Side-chain replacements in an antibody Fv modeled against a cupin domain-containing protein

The target is a cupin domain-containing protein from Acetobacteraceae, or possibly one domain of it: MAKAPPYLVKLVEPVMIGADVSVRRFILAPGDAIPWHRHSTIDDLCVLLSGALCVQTRGPEGEHLLRPGDTHHTTAGTPHRLSNISGEDCSFLLIQGVGTRDFVKLEVTA

The starting binder is an antibody Fv: VH: QVQLQESGPGLVKPSQTLSLTCSFSGFPLNDEFTSLGWIRQPSGKGLEWLAYIDVYDDKYYNPSLKSRLTISKDTSKNQVSLKITSVTAADTAVYFCARSQNGVLDYWGQGTLVTVSS VL: DIQMTQSTSSLSASVGDRVTITCRASQRIDGALAWYQQKPGKAVKLLIYYASRLQSGVPSRFSGSGSGTDYTLTISSLQQEDFATYFCQQYDWYPSTFGQGTKLEIK

Modelled complex:
């Protein structure tokens, strides 16, 4: 038997879903990640609540380590990946704003 | 308002292909954690997950039925379709379309009965 | 496949009763368990996700608990509209699987 599809995470929970803003709570177990992707028209704001989270970006390339209370703003079009780099669950809010929400998955060349 | 509506043939003869369509509205299929799927319930029996399709057009099938199932979507029509080949009486069931959020089925259609009868 | 077992197929209860429905997984699931309510001729409704989190719009008399292999759905004070069939679902392991259901009937 195989595990659930590779990008399912421990928790995705809507906190507030409005017409022009979405707030969801995420929990990533150790080793969980939201894979490399970009959004065509919306920004992400990530607010870490507990644990530790790594946000990687490309164009420009960056690696951003978040601690509880830290935020990271990823602008529309920026490729990014969110990963739990700790041995404990991490919890964060993902706030996404105005525009048509999409998820353009990016292949990672091995 | 999220809505899902199944459409099916009602009656299908053994060995034929069963085709189902789900029309959905009130949400876009544009989120990495959202997918659309099919679940069936034979009379007096439990629920059996069949397949789902996500925003990437990635397809996931119940391994016990994988060789007989084809899921597809038409984003221009907000429709998801399922085909089941070589049907038998064991495929008689109510077929549900449902939206998955991170594996959880948060909205379901009302279901459509399909009977396989010779 | 992970088998989900609801040991009780039918339960009789009265309005106002506290009702507990159980679900057991054949192996550990990481809390990835949902509860659903099914009534004839109606769309299935999600009640509980991630073992204990209440879906928006679901009355607070519904609660879920459990970990590992053993999970429960509790209705604290049964109402007339709660007579239905209840299913659990695991979504930790592929393919996702359901319990066979527990029908809750008027005593």
């Amino acid at each position: 038997m195989a595990k659930a599809p590779p990008y399912l995470v421990k928790l995705v929970e809507p906190v507030m879903i409005g017409a022009d803003v979405s707030v969801r709570r995420f929990i990533l177990a150790p080793g969980d990640a939201i894979p490399w992707h970009r959004h065509s028209t919306i920004d992400d704001l990530c607010v870490l609540l507990s644990g530790a989270l790594c946000v990687q970006t490309r164009g420009p390339e960056g690696e951003h380590l978040l601690r509880p209370g830290d935020t990271h703003h990823t602008t529309a079009g920026t490729p990014h990946r969110l990963s739990n780099i700790s041995g404990e669950d991490c919890s964060f809010l993902l706030i996404q704003g105005v525009g048509t929400r999409d998820f353009v998955k990016l292949e990672v060349t091995a | 308002q999220v809505q899902l509506q199944e459409s099916g043939p009602g009656l299908v003869k053994p060995s034929q292909t069963l085709s189902l369509t789900c029309s959905f509205s009130g949400f876009p299929l544009n989120d990495e954690f959202t997918s659309l799927g099919w679940i069936r319930q034979p009379s007096g029996k439990g629920l059996e997950w069949l397949a789902y399709i996500d925003v990437y057009d990635d397809k996931y099938y119940n391994p016990s039925l994988k060789s007989r199932l084809t899921i597809s979507k038409d984003t221009s029509k907000n429709q998801v379709s399922l085909k089941i080949t070589s049907v038998t009486a064991a495929d008689t069931a109510v077929y549900f379309c449902a939206r998955s959020q991170n594996g959880v089925l948060d909205y379901w259609g009302q279901g459509t009965l399909v009977t396989v009868s010779s | 496949d992970i088998q989900m077992t609801q040991s009780t197929s039918s339960l009789s209860a009265s309005v106002g009763d506290r009702v507990t429905i159980t679900c057991r997984a054949s192996q550990r699931i990481d809390g990835a368990l949902a509860w659903y309510q099914q009534k004839p001729g109606k769309a299935v409704k999600l009640l509980i996700y991630y073992a204990s989190r209440l879906q928006s719009g679901v009355p607070s008399r519904f609660s879920g608990s459990g970990s590992g292999t053993d999970y429960t759905l509790t209705i604290s004070s049964l109402q007339q509209e709660d007579f239905a069939t209840y299913f659990c679902q695991q979504y930790d392991w592929y393919p996702s699987t359901f319990g066979q259901g527990t029908k809750l009937e008027i005593k």

The site combines the target's N-terminal stretch, Met1 to Pro14, with a strand from Arg24 to Ile27 and a loop from Arg101 to Lys105. The heavy chain initially meets that loop, Arg24, Phe26 and residues between Pro5 and Val12, while the light chain meets the N-terminal tip and Lys10, Leu11 and Glu13.

Binder residues are marked heavy or light, and all others belong to the target. Numbering runs sequentially along each chain and follows no antibody scheme. All structures and changes in binding are computed, and none has been checked by measurement. Each round makes one replacement in the parent sequence, the best design up to that point.

Given heavy Y60R, the first variant is expected to fall short of the parent sequence in binding the target. Heavy Tyr60, in CDR-H2, rests against Pro5, whereas the arginine cannot be placed reliably. Aromatic faces pair well with proline rings, and losing that pairing probably explains the result.

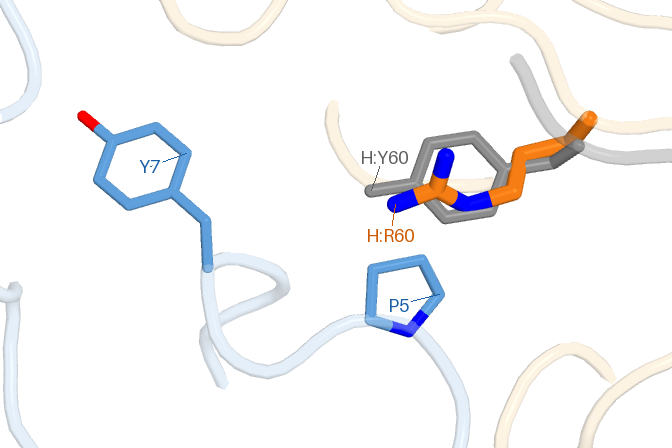
Heavy Y60R beside target Pro5 and Tyr7, with the old side chain in gray, the new one in orange and target residues in blue. In every panel, a dashed line is a polar contact in that particular model; the text follows the consensus of the predictions, so the two can differ.

The modeled complex suggests that light A32L, in CDR-L1, tightens binding. The alanine makes no lasting contact, but leucine reaches Lys10, whose long hydrocarbon stem can accommodate a nonpolar neighbor. Elsewhere, heavy Tyr56 gains a hydrogen bond to the Phe103 backbone and light Arg53 leaves Leu11. The replacement enters the parent sequence.

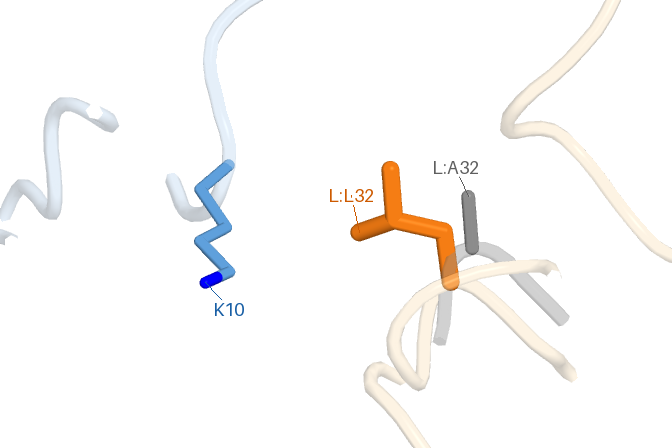
Light A32L beside target Lys10.

For light Y91P, in CDR-L3, the prediction is far worse binding. The tyrosine only grazes Ala4 and the proline has no dependable placement, so direct contacts do not explain so large a loss. Proline may distort the loop or remove support that the ring provides within the antibody. The tyrosine stays.

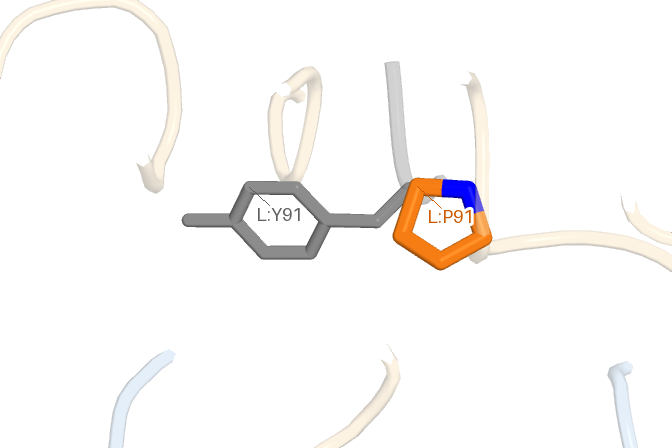
Light Y91P, with no target residue near enough to be drawn.

Given light D92Q, also in CDR-L3, the variant is expected to surpass the parent sequence. The aspartate forms a salt bridge with Lys3, while glutamine merely brushes Ala2, Lys3, Ala4 and Leu8. However, heavy Tyr52 gains packing against Pro5, and light Leu32 against Leu8. A neutral residue may let the N-terminal stretch settle more closely, outweighing the lost charge pair. The glutamine is carried forward.

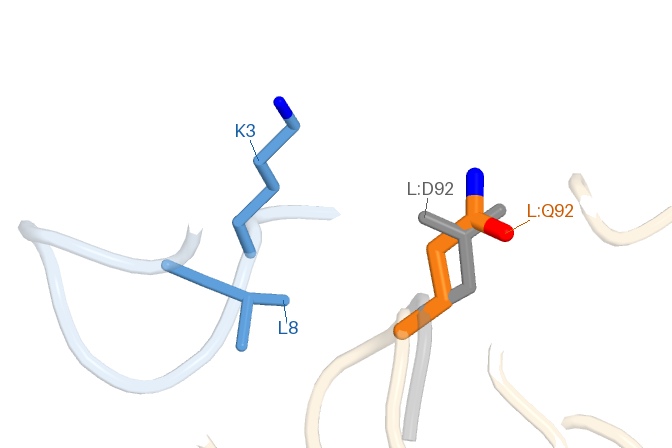
Light D92Q beside target Lys3 and Leu8.

Modeling suggests that light Y91R loosens binding. Arginine exchanges the tyrosine's faint contacts with Ala4 and Leu8 for hydrogen bonds to the backbone of Val9 and Lys10, but the packing gained in the previous round disappears. Together with the proline result, this hints that light Tyr91 helps to shape the binding surface, and it is retained.

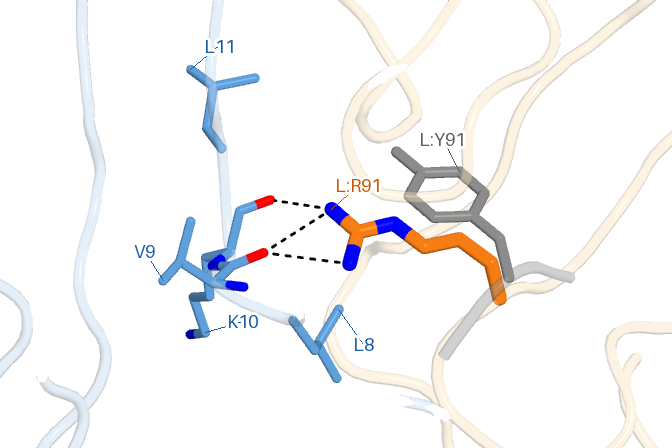
Light Y91R beside target Leu8, Val9, Lys10 and Leu11.

Heavy Q101F, in CDR-H3, is predicted to bind better than the parent sequence. The glutamine has no persistent partner, whereas phenylalanine lies against Val12 and Arg24, plausibly covering nonpolar surface on both. Heavy Phe33 also gains contact with Leu8, and heavy Ser35 and heavy Tyr52 with Pro6, although light Leu32 loses Leu8. The phenylalanine joins the parent sequence.

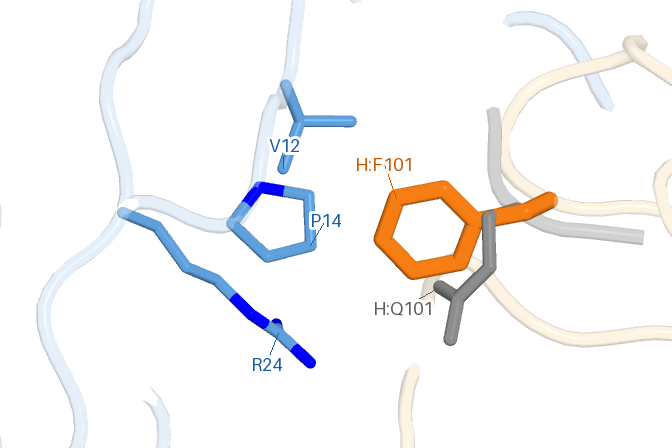
Heavy Q101F beside target Val12, Pro14 and Arg24.

Given heavy N102W, at the next CDR-H3 position, the variant is expected to fall far short of the parent sequence. The asparagine touches Tyr7 and Val12 and hydrogen-bonds to the backbone of Leu8 and Val9. Tryptophan keeps the Val9 bond and spreads across Val9 to Val12, but gives up the Leu8 bond. Heavy Ser35 and heavy Tyr52 also lose Pro6, and heavy Phe101 loses Arg24. The bulky ring seems to disturb a close fit, and the asparagine stays.

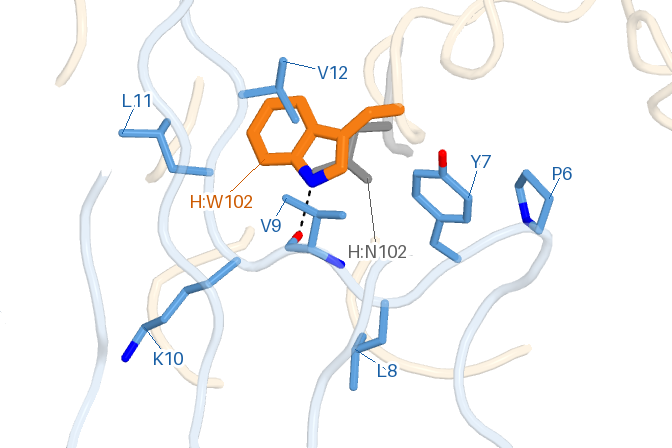
Heavy N102W beside target residues Pro6 through Val12.

The modeled complex suggests that heavy Y56W, in CDR-H2, leaves binding about the same. Either ring lies against Phe103 and Lys105 and hydrogen-bonds to the Phe103 backbone, so the two appear to do the same job. Tryptophan adds contact with Tyr7, but this and other gains may be offset by lost heavy-chain packing at Pro6 and Leu8. The parent sequence is unchanged.

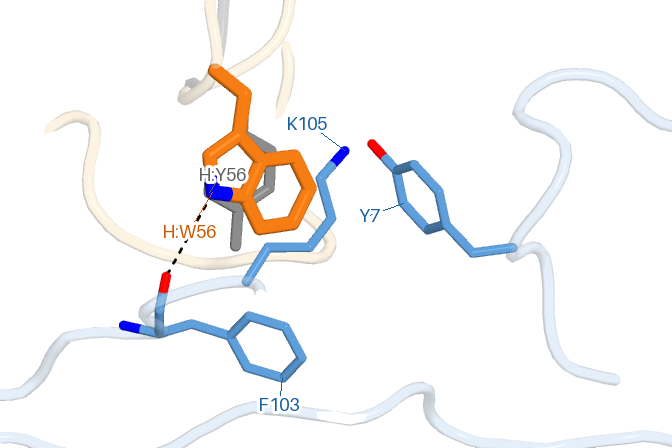
Heavy Y56W beside target Tyr7, Phe103 and Lys105.

For heavy E32I, in CDR-H1, computed binding is roughly equivalent to that of the parent sequence. Isoleucine keeps the contact with Phe103 and trades a salt bridge with Arg101 for packing against Pro35, while other heavy-chain contacts with Pro6, Arg24 and Phe103 lapse. The new nonpolar contact may compensate for these losses. The glutamate is kept.

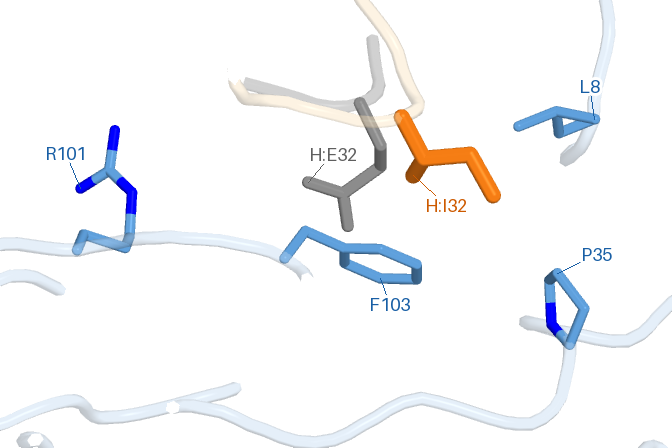
Heavy E32I beside target Leu8, Pro35, Arg101 and Phe103.

Given heavy F33H, also in CDR-H1, the variant is expected to roughly equal the parent sequence. Phenylalanine sits among Leu8, Val9, Val12 and Phe26. Histidine retains Val12 and Phe26 and adds a hydrogen bond to Tyr7, although heavy Asn30 and heavy Asn102 lose their bonds to the backbone of Arg101 and Leu8, respectively. A more polar ring thus seems tolerable, but it is not adopted.

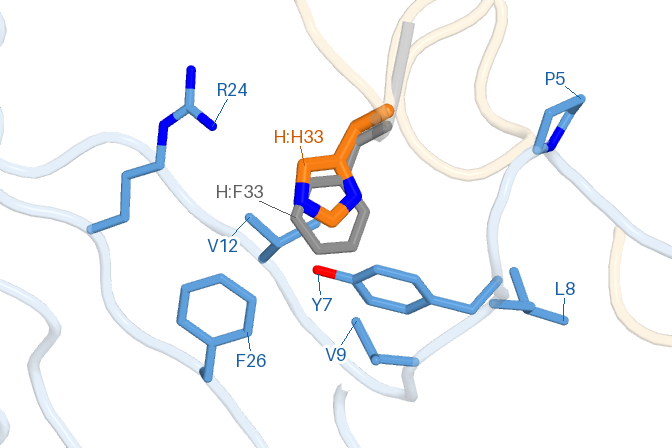
Heavy F33H among target residues including Tyr7, Leu8, Val9, Val12 and Phe26.

Modeling suggests that light Y49P, a framework replacement, loosens binding. The tyrosine lies against Leu11 and Glu13 and hydrogen-bonds to the latter. Proline maintains no contact with the target, probably because it lacks both the reach and a hydrogen-bond donor, and it is set aside.

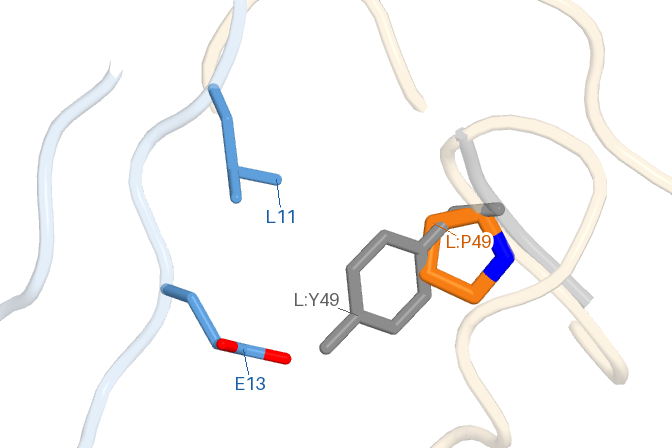
Light Y49P beside target Leu11 and Glu13.

Light Y49N is predicted to bind worse than the parent sequence. Asparagine can donate hydrogen bonds, but here it only skims Leu11 and appears too short to engage Glu13. New heavy-chain hydrogen bonds to Tyr7 come with lost packing at Pro6 and Leu8, and the tyrosine again stays.

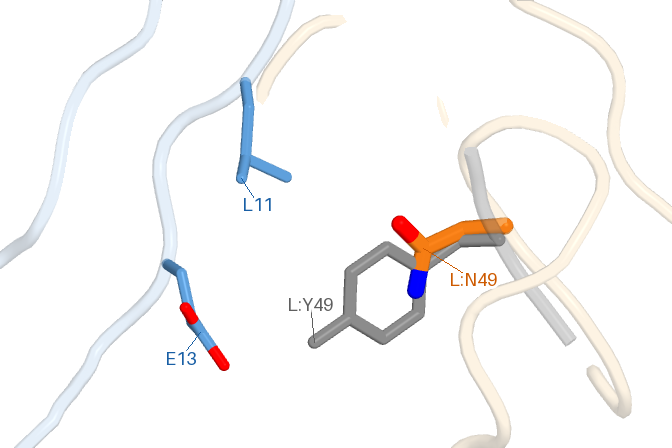
Light Y49N beside target Leu11 and Glu13.

Given light Y49R, the variant is expected to fall short of the parent sequence. Arginine does reach Glu13, forming a salt bridge, but it lacks the tyrosine's packing, and heavy-chain contacts with Pro6 and Leu8 are again lost. All three replacements are consistent with a need for ring packing and hydrogen bonding together, which the retained tyrosine supplies.

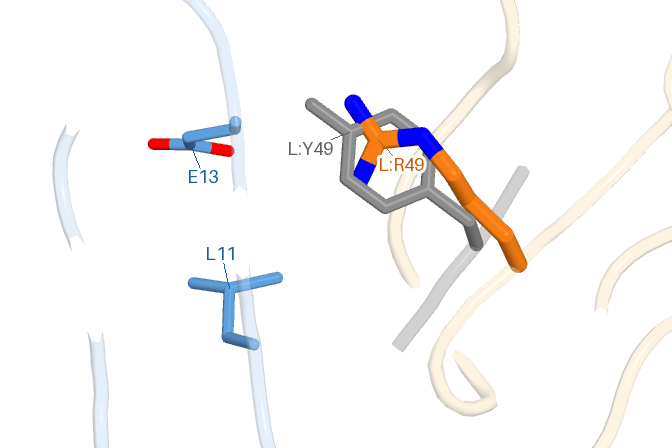
Light Y49R beside target Leu11 and Glu13.

The modeled complex suggests that light S96F, in CDR-L3, weakens binding. Phenylalanine turns the serine's marginal contact with Ala4 into fuller packing, heavy Tyr60 gains Pro6, and light Asp30 forms a salt bridge with Lys10. These gains do not explain the outcome. Crowding between the antibody chains is one possibility, and the serine is kept.

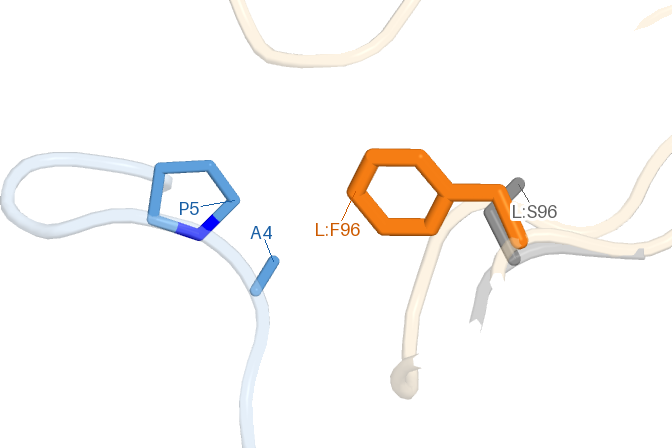
Light S96F beside target Ala4 and Pro5.

For light Y50S, in CDR-L2, the prediction is far worse binding. The tyrosine spans Lys10, Leu11 and Ile27, whereas serine scarcely reaches the first two. Contacts shift elsewhere, including losses at Pro6, but the likeliest cause is the removal of a broad ring from a largely nonpolar patch. The replacement is dropped.

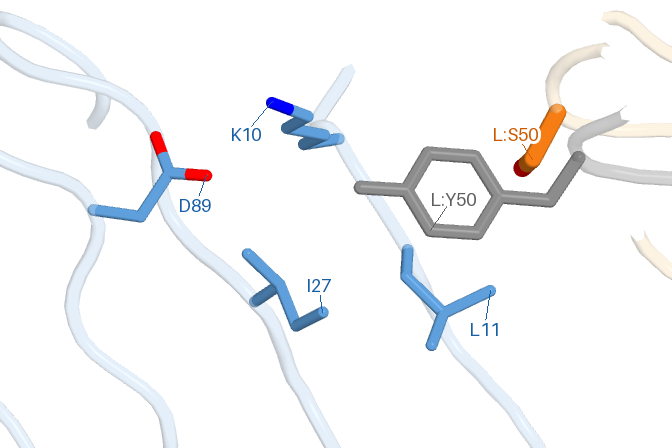
Light Y50S beside target Lys10, Leu11, Ile27 and Asp89.

The best design of the series carries light A32L, light D92Q and heavy Q101F: VH: QVQLQESGPGLVKPSQTLSLTCSFSGFPLNDEFTSLGWIRQPSGKGLEWLAYIDVYDDKYYNPSLKSRLTISKDTSKNQVSLKITSVTAADTAVYFCARSFNGVLDYWGQGTLVTVSS VL: DIQMTQSTSSLSASVGDRVTITCRASQRIDGLLAWYQQKPGKAVKLLIYYASRLQSGVPSRFSGSGSGTDYTLTISSLQQEDFATYFCQQYQWYPSTFGQGTKLEIK

It is predicted to bind far better than the starting Fv, and its interface is modeled with confidence.

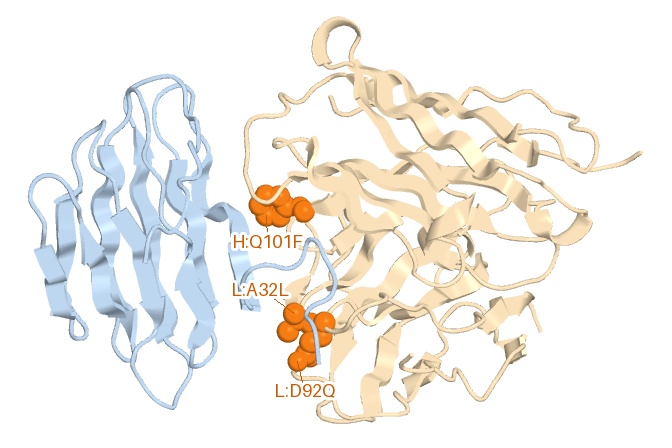
The whole final complex, with the target in pale blue, the binder in pale orange and the side chains that differ from the start as orange spheres.

The predictions favor a binder that covers the target's strands with large side chains while hydrogen-bonding to its N-terminal backbone. On the light chain, this means tyrosine at 50 over Lys10, Leu11 and Ile27, tyrosine at 49 against Leu11 and Glu13, and leucine at 32 against Tyr7 and Lys10. Neutral glutamine is preferred to aspartate at light 92, whose backbone pairs with that of Ala4. On the heavy chain, the favored residues are phenylalanine at 101 against Val12 and Arg24, a compact asparagine at 102 for the backbone of Leu8 and Val9, and tyrosine at 60 against Pro5. Heavy 33 and 56 each accept another aromatic ring, and heavy 32 accepts glutamate or isoleucine.

The same predictions argue against removing the rings at light 49, 50 and 91 or heavy 60, and against adding large rings at heavy 102 or light 96. An added salt bridge or hydrogen bond does not by itself improve modeled binding to this target, so each is best weighed against the packing it displaces.